Fitting a nanobody to the strands of a dehydratase

A surface made largely of β-strands poses an awkward chemical problem. Charged, polar and hydrophobic groups lie side by side, and a binder must displace water from them without leaving buried polar atoms unpaired. Here that surface belongs to 3-hydroxymyristoyl/3-hydroxydecanoyl-(acyl carrier protein) dehydratase from Victivallis, and the binder is a 116-residue nanobody.

Target sequence: MSEKSLLAKALEERIVRFGAAGEGKFEAELRFDPEFPGFAGHFEGNPLVPGVCLIQAAELLAERALQKPVAIRSIGQVKFFRPLQPGDSGVFTLAVEGSRLSGSVATGPGERVCKFTMELEMK

Starting nanobody: QLQLVESGGGLVQAGGSLRLSCTASGSSHLMGWFRQGPGKEREFVAYIWVLIGLWYYADSVKGRFTISRDNAKNTLYLQMNSLKSEDTAVYYCAADGPGTPILDVWGKGTRVTVSS

Computed backbone of the complex, before any changes:
């Protein structure tokens, strides 16, 4: 198992639910309680989950689903619709086809947080 | 094309129970139930994230309705208990289409009438 950053460990600890179907489709719920360290410095008076945390979470979830180490080779399309705040959960819906990961994060139907694509490097 | 077929609607006395079913022709990430009562706008009832089993209910049905799914049969259920006259509506199954978790594919609906 590769060495993981403090932030990666914090994200892994917050995976509340995980489910996978064959052919690279999977879902996860992460809960961003007020003690999530990604809020530190982002921002005084208005804490939000940084977009980079959501991208890193997608990488970690892909590693779990594929059961092998992966890394982000490049990030393609990324769009943010609304932030996640302390106490919020995000449901990640992800698909991996070959080396391409596509995904979105939502808090409910039509309540989108972000969507993204990236190219993964399998290790 | 994803298709949704509802069944299980009917006439029931207040306090009674019904179970609605919705069979999907393909896979999705998000499925749910909406309803439209006489003279009212369509309203949310419940939804479920298919792979993780996470569900949510409208306040008006919490504790009385249960959403569930049989993944082997690709079938969504709504168990409706302690029915009230205000639950009278056409009930619609909904699911997300390819590529996005937005409930944008709809069934034709099944009518539920709750009599006093």
């Amino acid at each position: 198992m590769s060495e993981k950053s403090l932030l990666a460990k914090a994200l892994e600890e917050r995976i509340v639910r995980f489910g996978a179907a064959g052919e690279g489709k999977f879902e996860a719920e992460l809960r961003f309680d007020p003690e999530f360290p990604g809020f530190a410095g982002h921002f005084e008076g208005n804490p939000l989950v940084p977009g980079v945390c959501l991208i890193q979470a997608a990488e970690l979830l892909a590693e779990r689903a594929l059961q092998k180490p992966v890394a982000i080779r490049s990030i393609g399309q990324v769009k943010f619709f609304r932030p996640l705040q302390p106490g919020d959960s995000g449901v990640f819906t992800l698909a991996v086809e070959g080396s391409r990961l596509s995904g979105s994060v939502a808090t409910g139907p039509g309540e989108r947080v972000c969507k993204f694509t990236m190219e993964l490097e399998m290790k | 094309q994803l298709q949704l077929v509802e069944s299980g609607g009917g006439l029931v006395q207040a306090g009674g129970s019904l179970r609605l079913s919705c069979t999907a022709s393909g896979s999705s990430h998000l499925m749910g139930w909406f309803r439209q009562g006489p003279g009212k706008e369509r309203e949310f009832v419940a939804y479920i994230w298919v792979l993780i089993g996470l569900w949510y209910y409208a306040d008006s049905v919490k504790g009385r309705f249960t959403i569930s799914r049989d993944n082997a049969k690709n079938t969504l259920y709504l168990q409706m208990n302690s029915l009230k006259s205000e639950d009278t509506a056409v009930y619609y199954c909904a699911a997300d289409g390819p590529g996005t978790p937005i409930l944008d594919v709809w069934g034709k609906g099944t009518r539920v009438t709750v009599s006093s």

All structures and outcomes below come from computed models of the complex, not from measurements. Numbering is sequential along each chain rather than by an antibody scheme. Each round mutates the running best, initially the starting nanobody, and is compared with it.

1. What does P101→V do? Prediction: It is expected to enhance affinity greatly, and V101 is carried forward. The proline rests on target S104, whereas valine meets target A106 and R112 and forms a backbone-to-backbone hydrogen bond with target G110. Binder W49 also gains target G108, while binder I102 leaves target R112. Unlike proline, valine has a backbone NH and no constraining ring, which may allow the new bond.

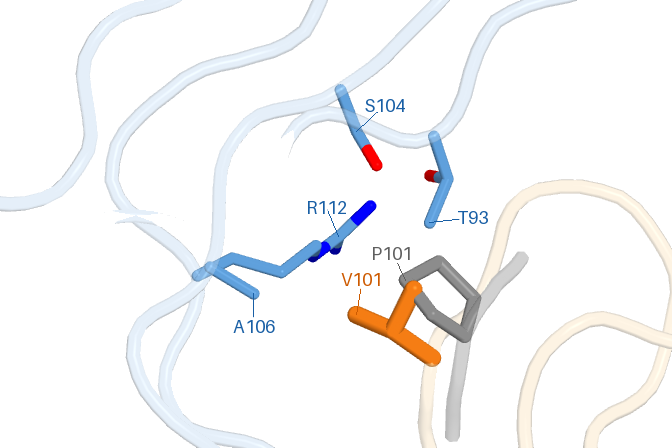
P101→V beside target T93, S104, A106 and R112, with the old side chain gray, the new one orange and target residues blue. These views use one predicted model apiece and draw its polar contacts as dashes; a bond that most other predictions lack is treated as absent in the text.

2. How does L103→Y fare? Prediction: It underperforms badly in silico and is dropped. The leucine lies against target P109, in a loop. The variant cannot be placed reliably on the target, so no contacts explain the loss, though the larger ring may simply not fit.

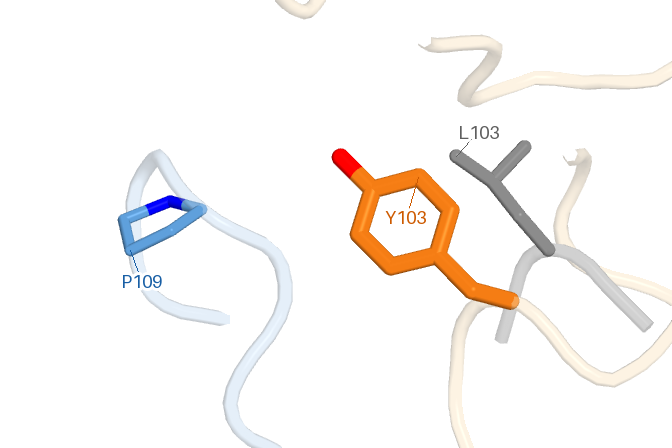
L103→Y with target P109.

3. What follows from Y47→M with W49→Y? Prediction: The pair is predicted to destabilize the complex severely, so the running best stands. Methionine keeps the old contact with target P109. Tyrosine at 49 retains target V91 and T93 but loses the tryptophan's reach to target G108. Despite some new contacts elsewhere, binder L30 leaves target P109, binder I52 leaves target V91, and the hydrogen bond from binder V101 disappears. The smaller ring may loosen this region, but neither mutation is tested alone.

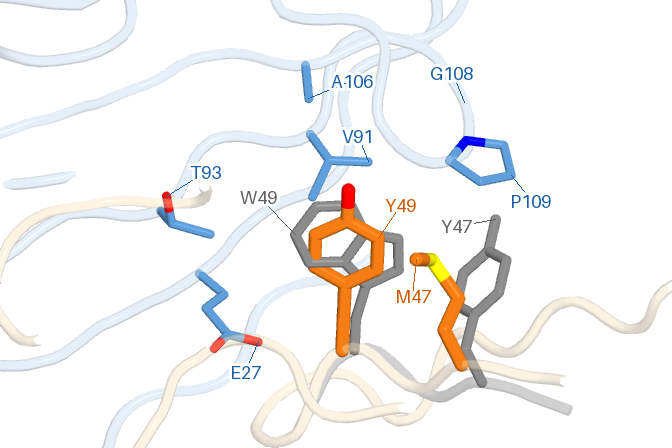
Y47→M and W49→Y near target V91, T93, G108 and P109.

4. What about Y47→V with L103→P? Prediction: This variant is inferior by the score and is set aside. Valine still touches target P109, but proline gives up the leucine's hold on that residue and finds no lasting partner. Binder Y56 picks up target G108 and P109 as binder W49 and L30, respectively, lose them. The rearranged loop contacts seem a poor substitute, whichever mutation is responsible.

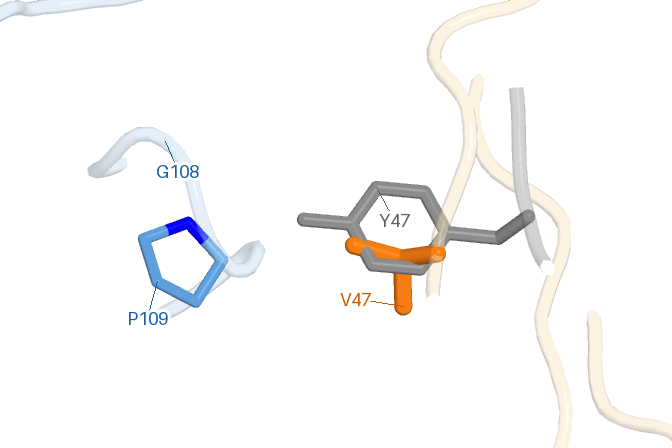
Y47→V beside target G108 and P109.

5. How do L54→F and L103→V act together? Prediction: They are expected to reduce affinity sharply, and neither is kept. Beforehand, binder L54 leans on target R17 and binder L103 on target P109. Afterwards there is no trustworthy binding geometry, so this round cannot separate the effect of enlarging one leucine from that of shortening the other.

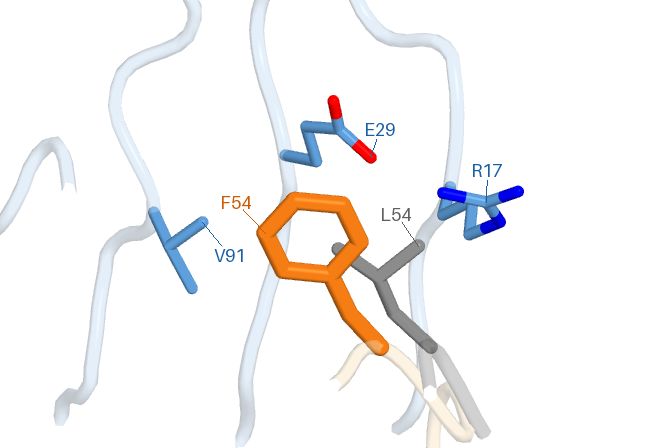
L54→F with target R17, E29 and V91.

6. What is the effect of S28→F plus W49→F? Prediction: Binding is predicted to be greatly impaired, and both are discarded. The serine only grazes target E27, while the tryptophan spans target V91, T93 and G108. Phenylalanine may be too small to cover that span, but the variant's placement is uncertain and the added bulk at 28 could also matter.

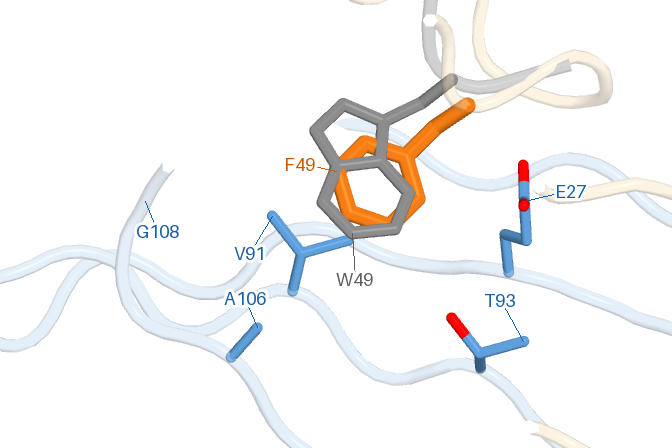
W49→F among target E27, V91, T93, A106 and G108.

7. What happens with H29→F? Prediction: It outperforms the running best in silico and takes its place. Histidine hydrogen-bonds to target E27 and touches target T93. Phenylalanine gives up that bond but lies across target K25, E27, T93 and L94. Target E27 also gains contact with binder W49 and a hydrogen bond from the backbone of binder V50. The ring probably suits the carbon-rich stems of these target side chains, even where their tips are charged.

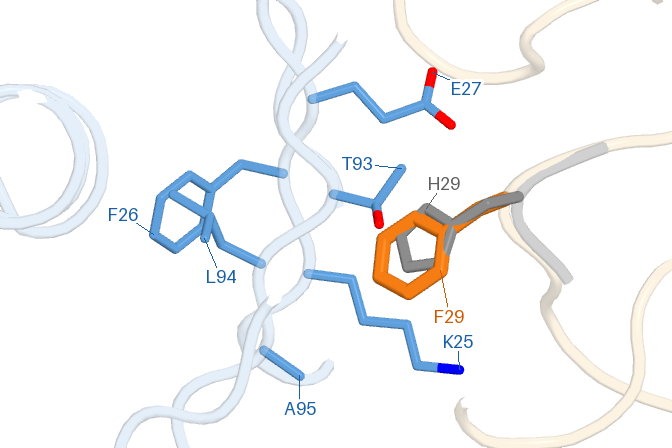
H29→F with target K25, E27, T93 and L94.

8. How does the complex respond to L54→D? Prediction: It is predicted to be strongly destabilized, so L54 stays. Leucine contacts target R17, and an aspartate might in principle form a salt bridge there, yet no dependable arrangement emerges. Nonpolar contact with the arginine may be worth more than an opposite charge that is costly to strip of water.

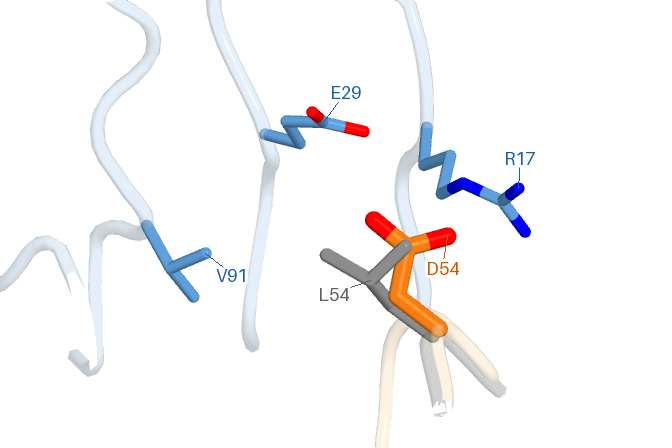
L54→D, overlaid on the earlier design's pose, with target R17, E29 and V91.

9. What do L30→D and Y47→F do together? Prediction: The result is far inferior by the score and is not retained. Both original residues touch target P109, and the variant has no reliable orientation. A carboxylate is plausibly a poor neighbour for the proline ring, although removing the tyrosine hydroxyl may contribute.

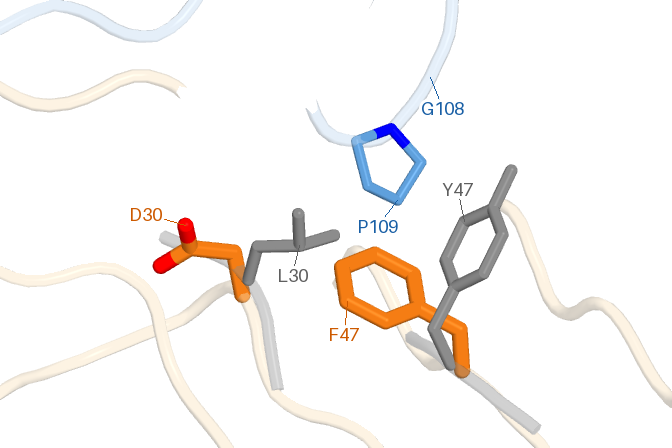
L30→D and Y47→F, superimposed on the earlier design's pose, with target G108 and P109.

10. Where does F29→P with W49→L lead? Prediction: A large reduction in affinity is expected, leaving the running best unchanged. The two aromatic rings share target E27 and T93, and each covers further residues of its own. Removing both sacrifices much flat surface, and proline also restricts the backbone. With no credible bound structure, these remain possible causes only.

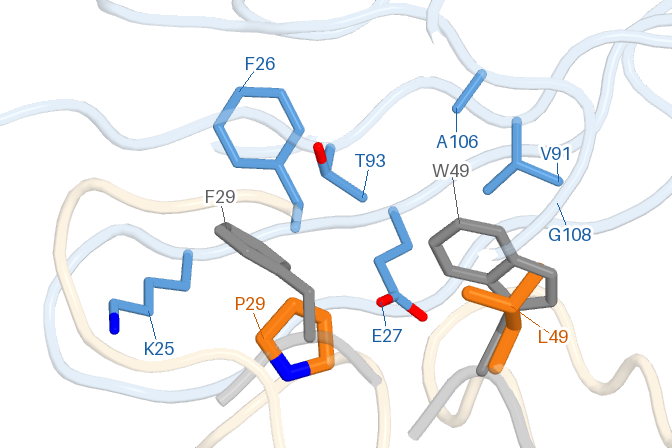
F29→P and W49→L, laid onto the earlier design's pose, with target K25, E27, V91 and T93.

11. What does L51→N change? Prediction: It is predicted to impair binding severely and is dropped. Leucine covers target G19, A21, K25, F26 and E27. Of these, asparagine keeps only A21 and E27, although it preserves the backbone hydrogen bond to E27 and adds another bond to it. Binder V50 loses its own bond to that glutamate, and binder F29 loses target L94. The new polar contact apparently cannot repay the lost hydrophobic coverage.

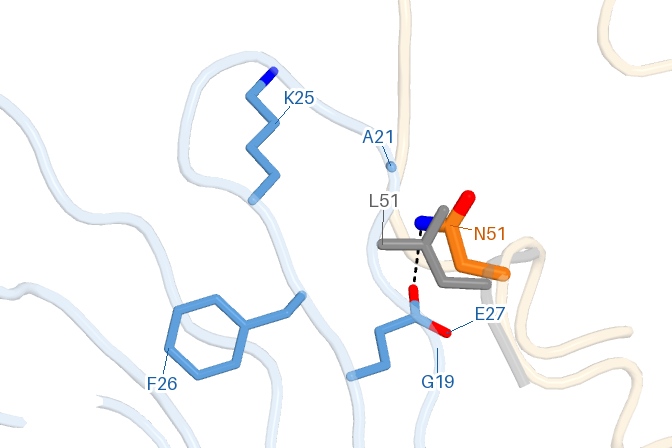
L51→N among target G19, A21, K25, F26 and E27.

12. How does L30→Q compare? Prediction: It underperforms by a wide margin in silico, so L30 remains. Leucine sits against target P109, whereas glutamine hydrogen-bonds to target T93 and the nanobody moves. Binder F29 trades target E27 and T93 for A21, and binder S27 loses its hydrogen bond to target K25. Although binder F44 now reaches target P109, the leucine seems to help hold the interface in register.

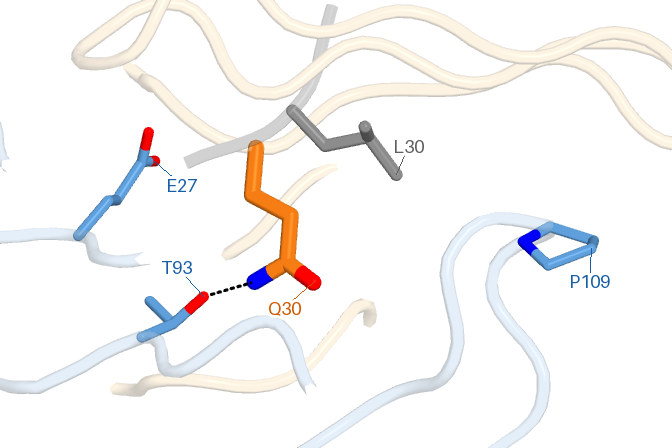
L30→Q with target E27, T93 and P109.

13. What comes of W55→T with I102→R? Prediction: The pair is predicted to improve binding, and both join the running best. Neither tryptophan nor threonine at 55 has a persistent target contact. Arginine at 102 settles against target G110, which isoleucine only brushes, and binder L54 gains target E29. The longer side chain may fit the loop better, but an indirect benefit from T55 is also possible.

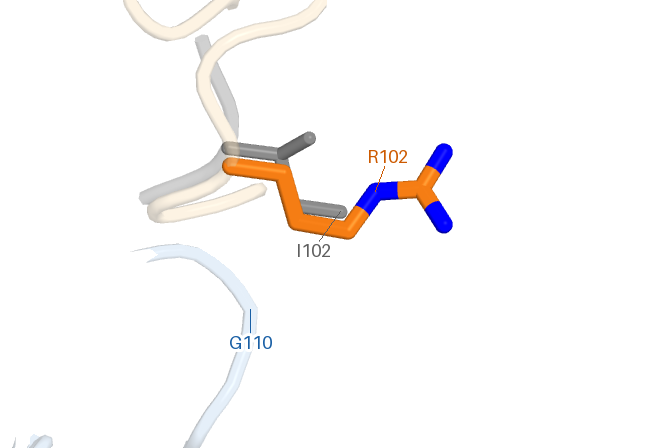
I102→R beside target G110.

14. What does L54→F do alone? Prediction: It is expected to reduce affinity greatly and is rejected. Leucine now touches target R17 and E29, while the phenylalanine variant finds no convincing placement. Hydrophobicity alone seems insufficient here, with size and shape also counting. This mutation could account for round 5, leaving the effect of L103→V unresolved.

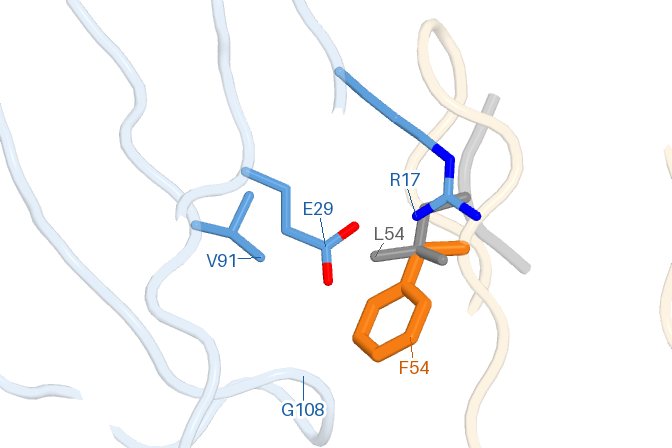
L54→F near target R17, E29, V91 and G108.

15. And W49→L on its own? Prediction: It is far inferior by the score, so W49 stays. Tryptophan reaches target E27, V91, T93 and G108, of which leucine keeps only E27. The nanobody shifts, and binder S27 and F29 lose the same contacts as in round 12. A new salt bridge between binder D96 and target K25 does not compensate, suggesting that the broad indole anchors the arrangement.

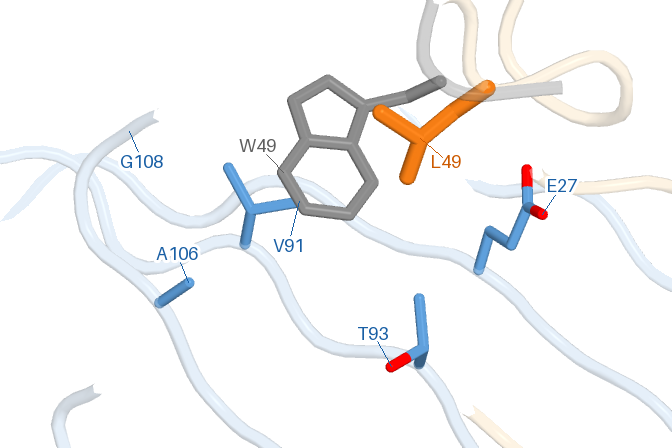
W49→L with target E27, V91, T93 and G108.

16. How does T100→W fare? Prediction: It underperforms in silico and is not adopted. Threonine scarcely meets target R112, whereas tryptophan spreads over target T93, L94, A95, S102 and G103. However, binder V101 loses target R112 and binder R102 loses target G110. The large ring may win its surface by pulling its neighbours from more useful positions.

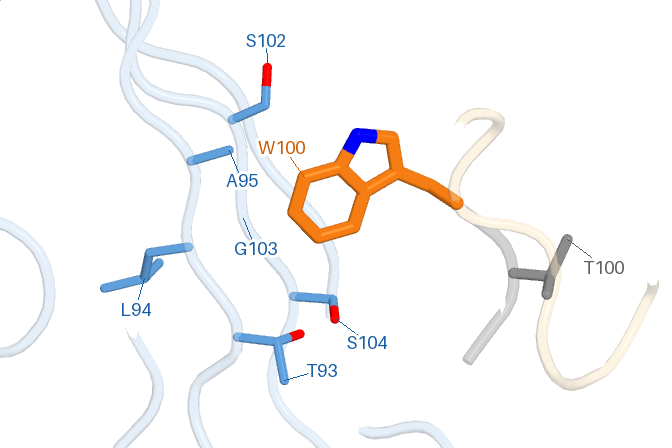
T100→W with target T93, L94, A95, S102 and G103.

The best design overall comes from round 13 and carries H29→F, W55→T, P101→V and I102→R. It far outperforms the starting nanobody in silico, and its interface is predicted with confidence.

Final nanobody: QLQLVESGGGLVQAGGSLRLSCTASGSSFLMGWFRQGPGKEREFVAYIWVLIGLTYYADSVKGRFTISRDNAKNTLYLQMNSLKSEDTAVYYCAADGPGTVRLDVWGKGTRVTVSS

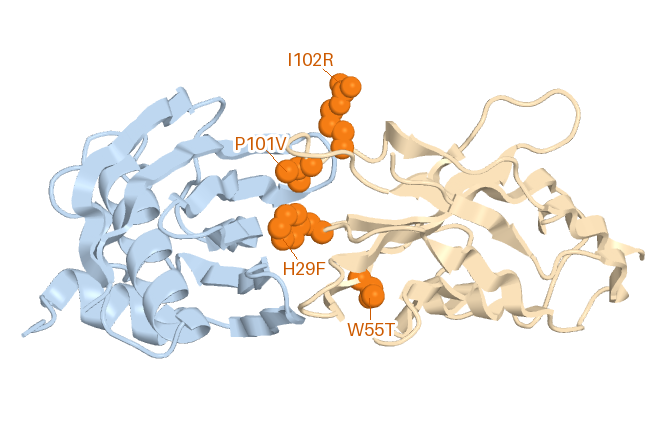
The whole final complex, with the target pale blue, the binder pale orange and side chains that differ from the start as orange spheres.

Over the target's strands, the predictions favor broad aromatic side chains: binder F29 across target K25, E27, T93 and L94, and binder W49 spanning target E27, V91, T93 and G108. Beside them they favor leucines, with binder L51 near target G19 and A21 and binder L54 against target R17 and E29. Hydrogen bonds run from the backbone of binder V50, L51 and I52 to target E27, and from binder S27 to target K25, though positions 27, 50 and 52 are never varied.

At the target's loop, the models favor nonpolar contact with target P109, supplied by binder L30, Y47 and L103, and valine rather than proline at binder 101, whose backbone pairs with target G110. Binder R102 also meets that glycine, but is supported only together with T55.

The predictions argue against shrinking binder W49, making binder 30, 51 or 54 polar, and placing aromatic bulk at binder 54, 100 or 103. On this surface, they favor preserving well-fitted hydrophobic packing over adding a hydrogen bond or salt bridge at its expense.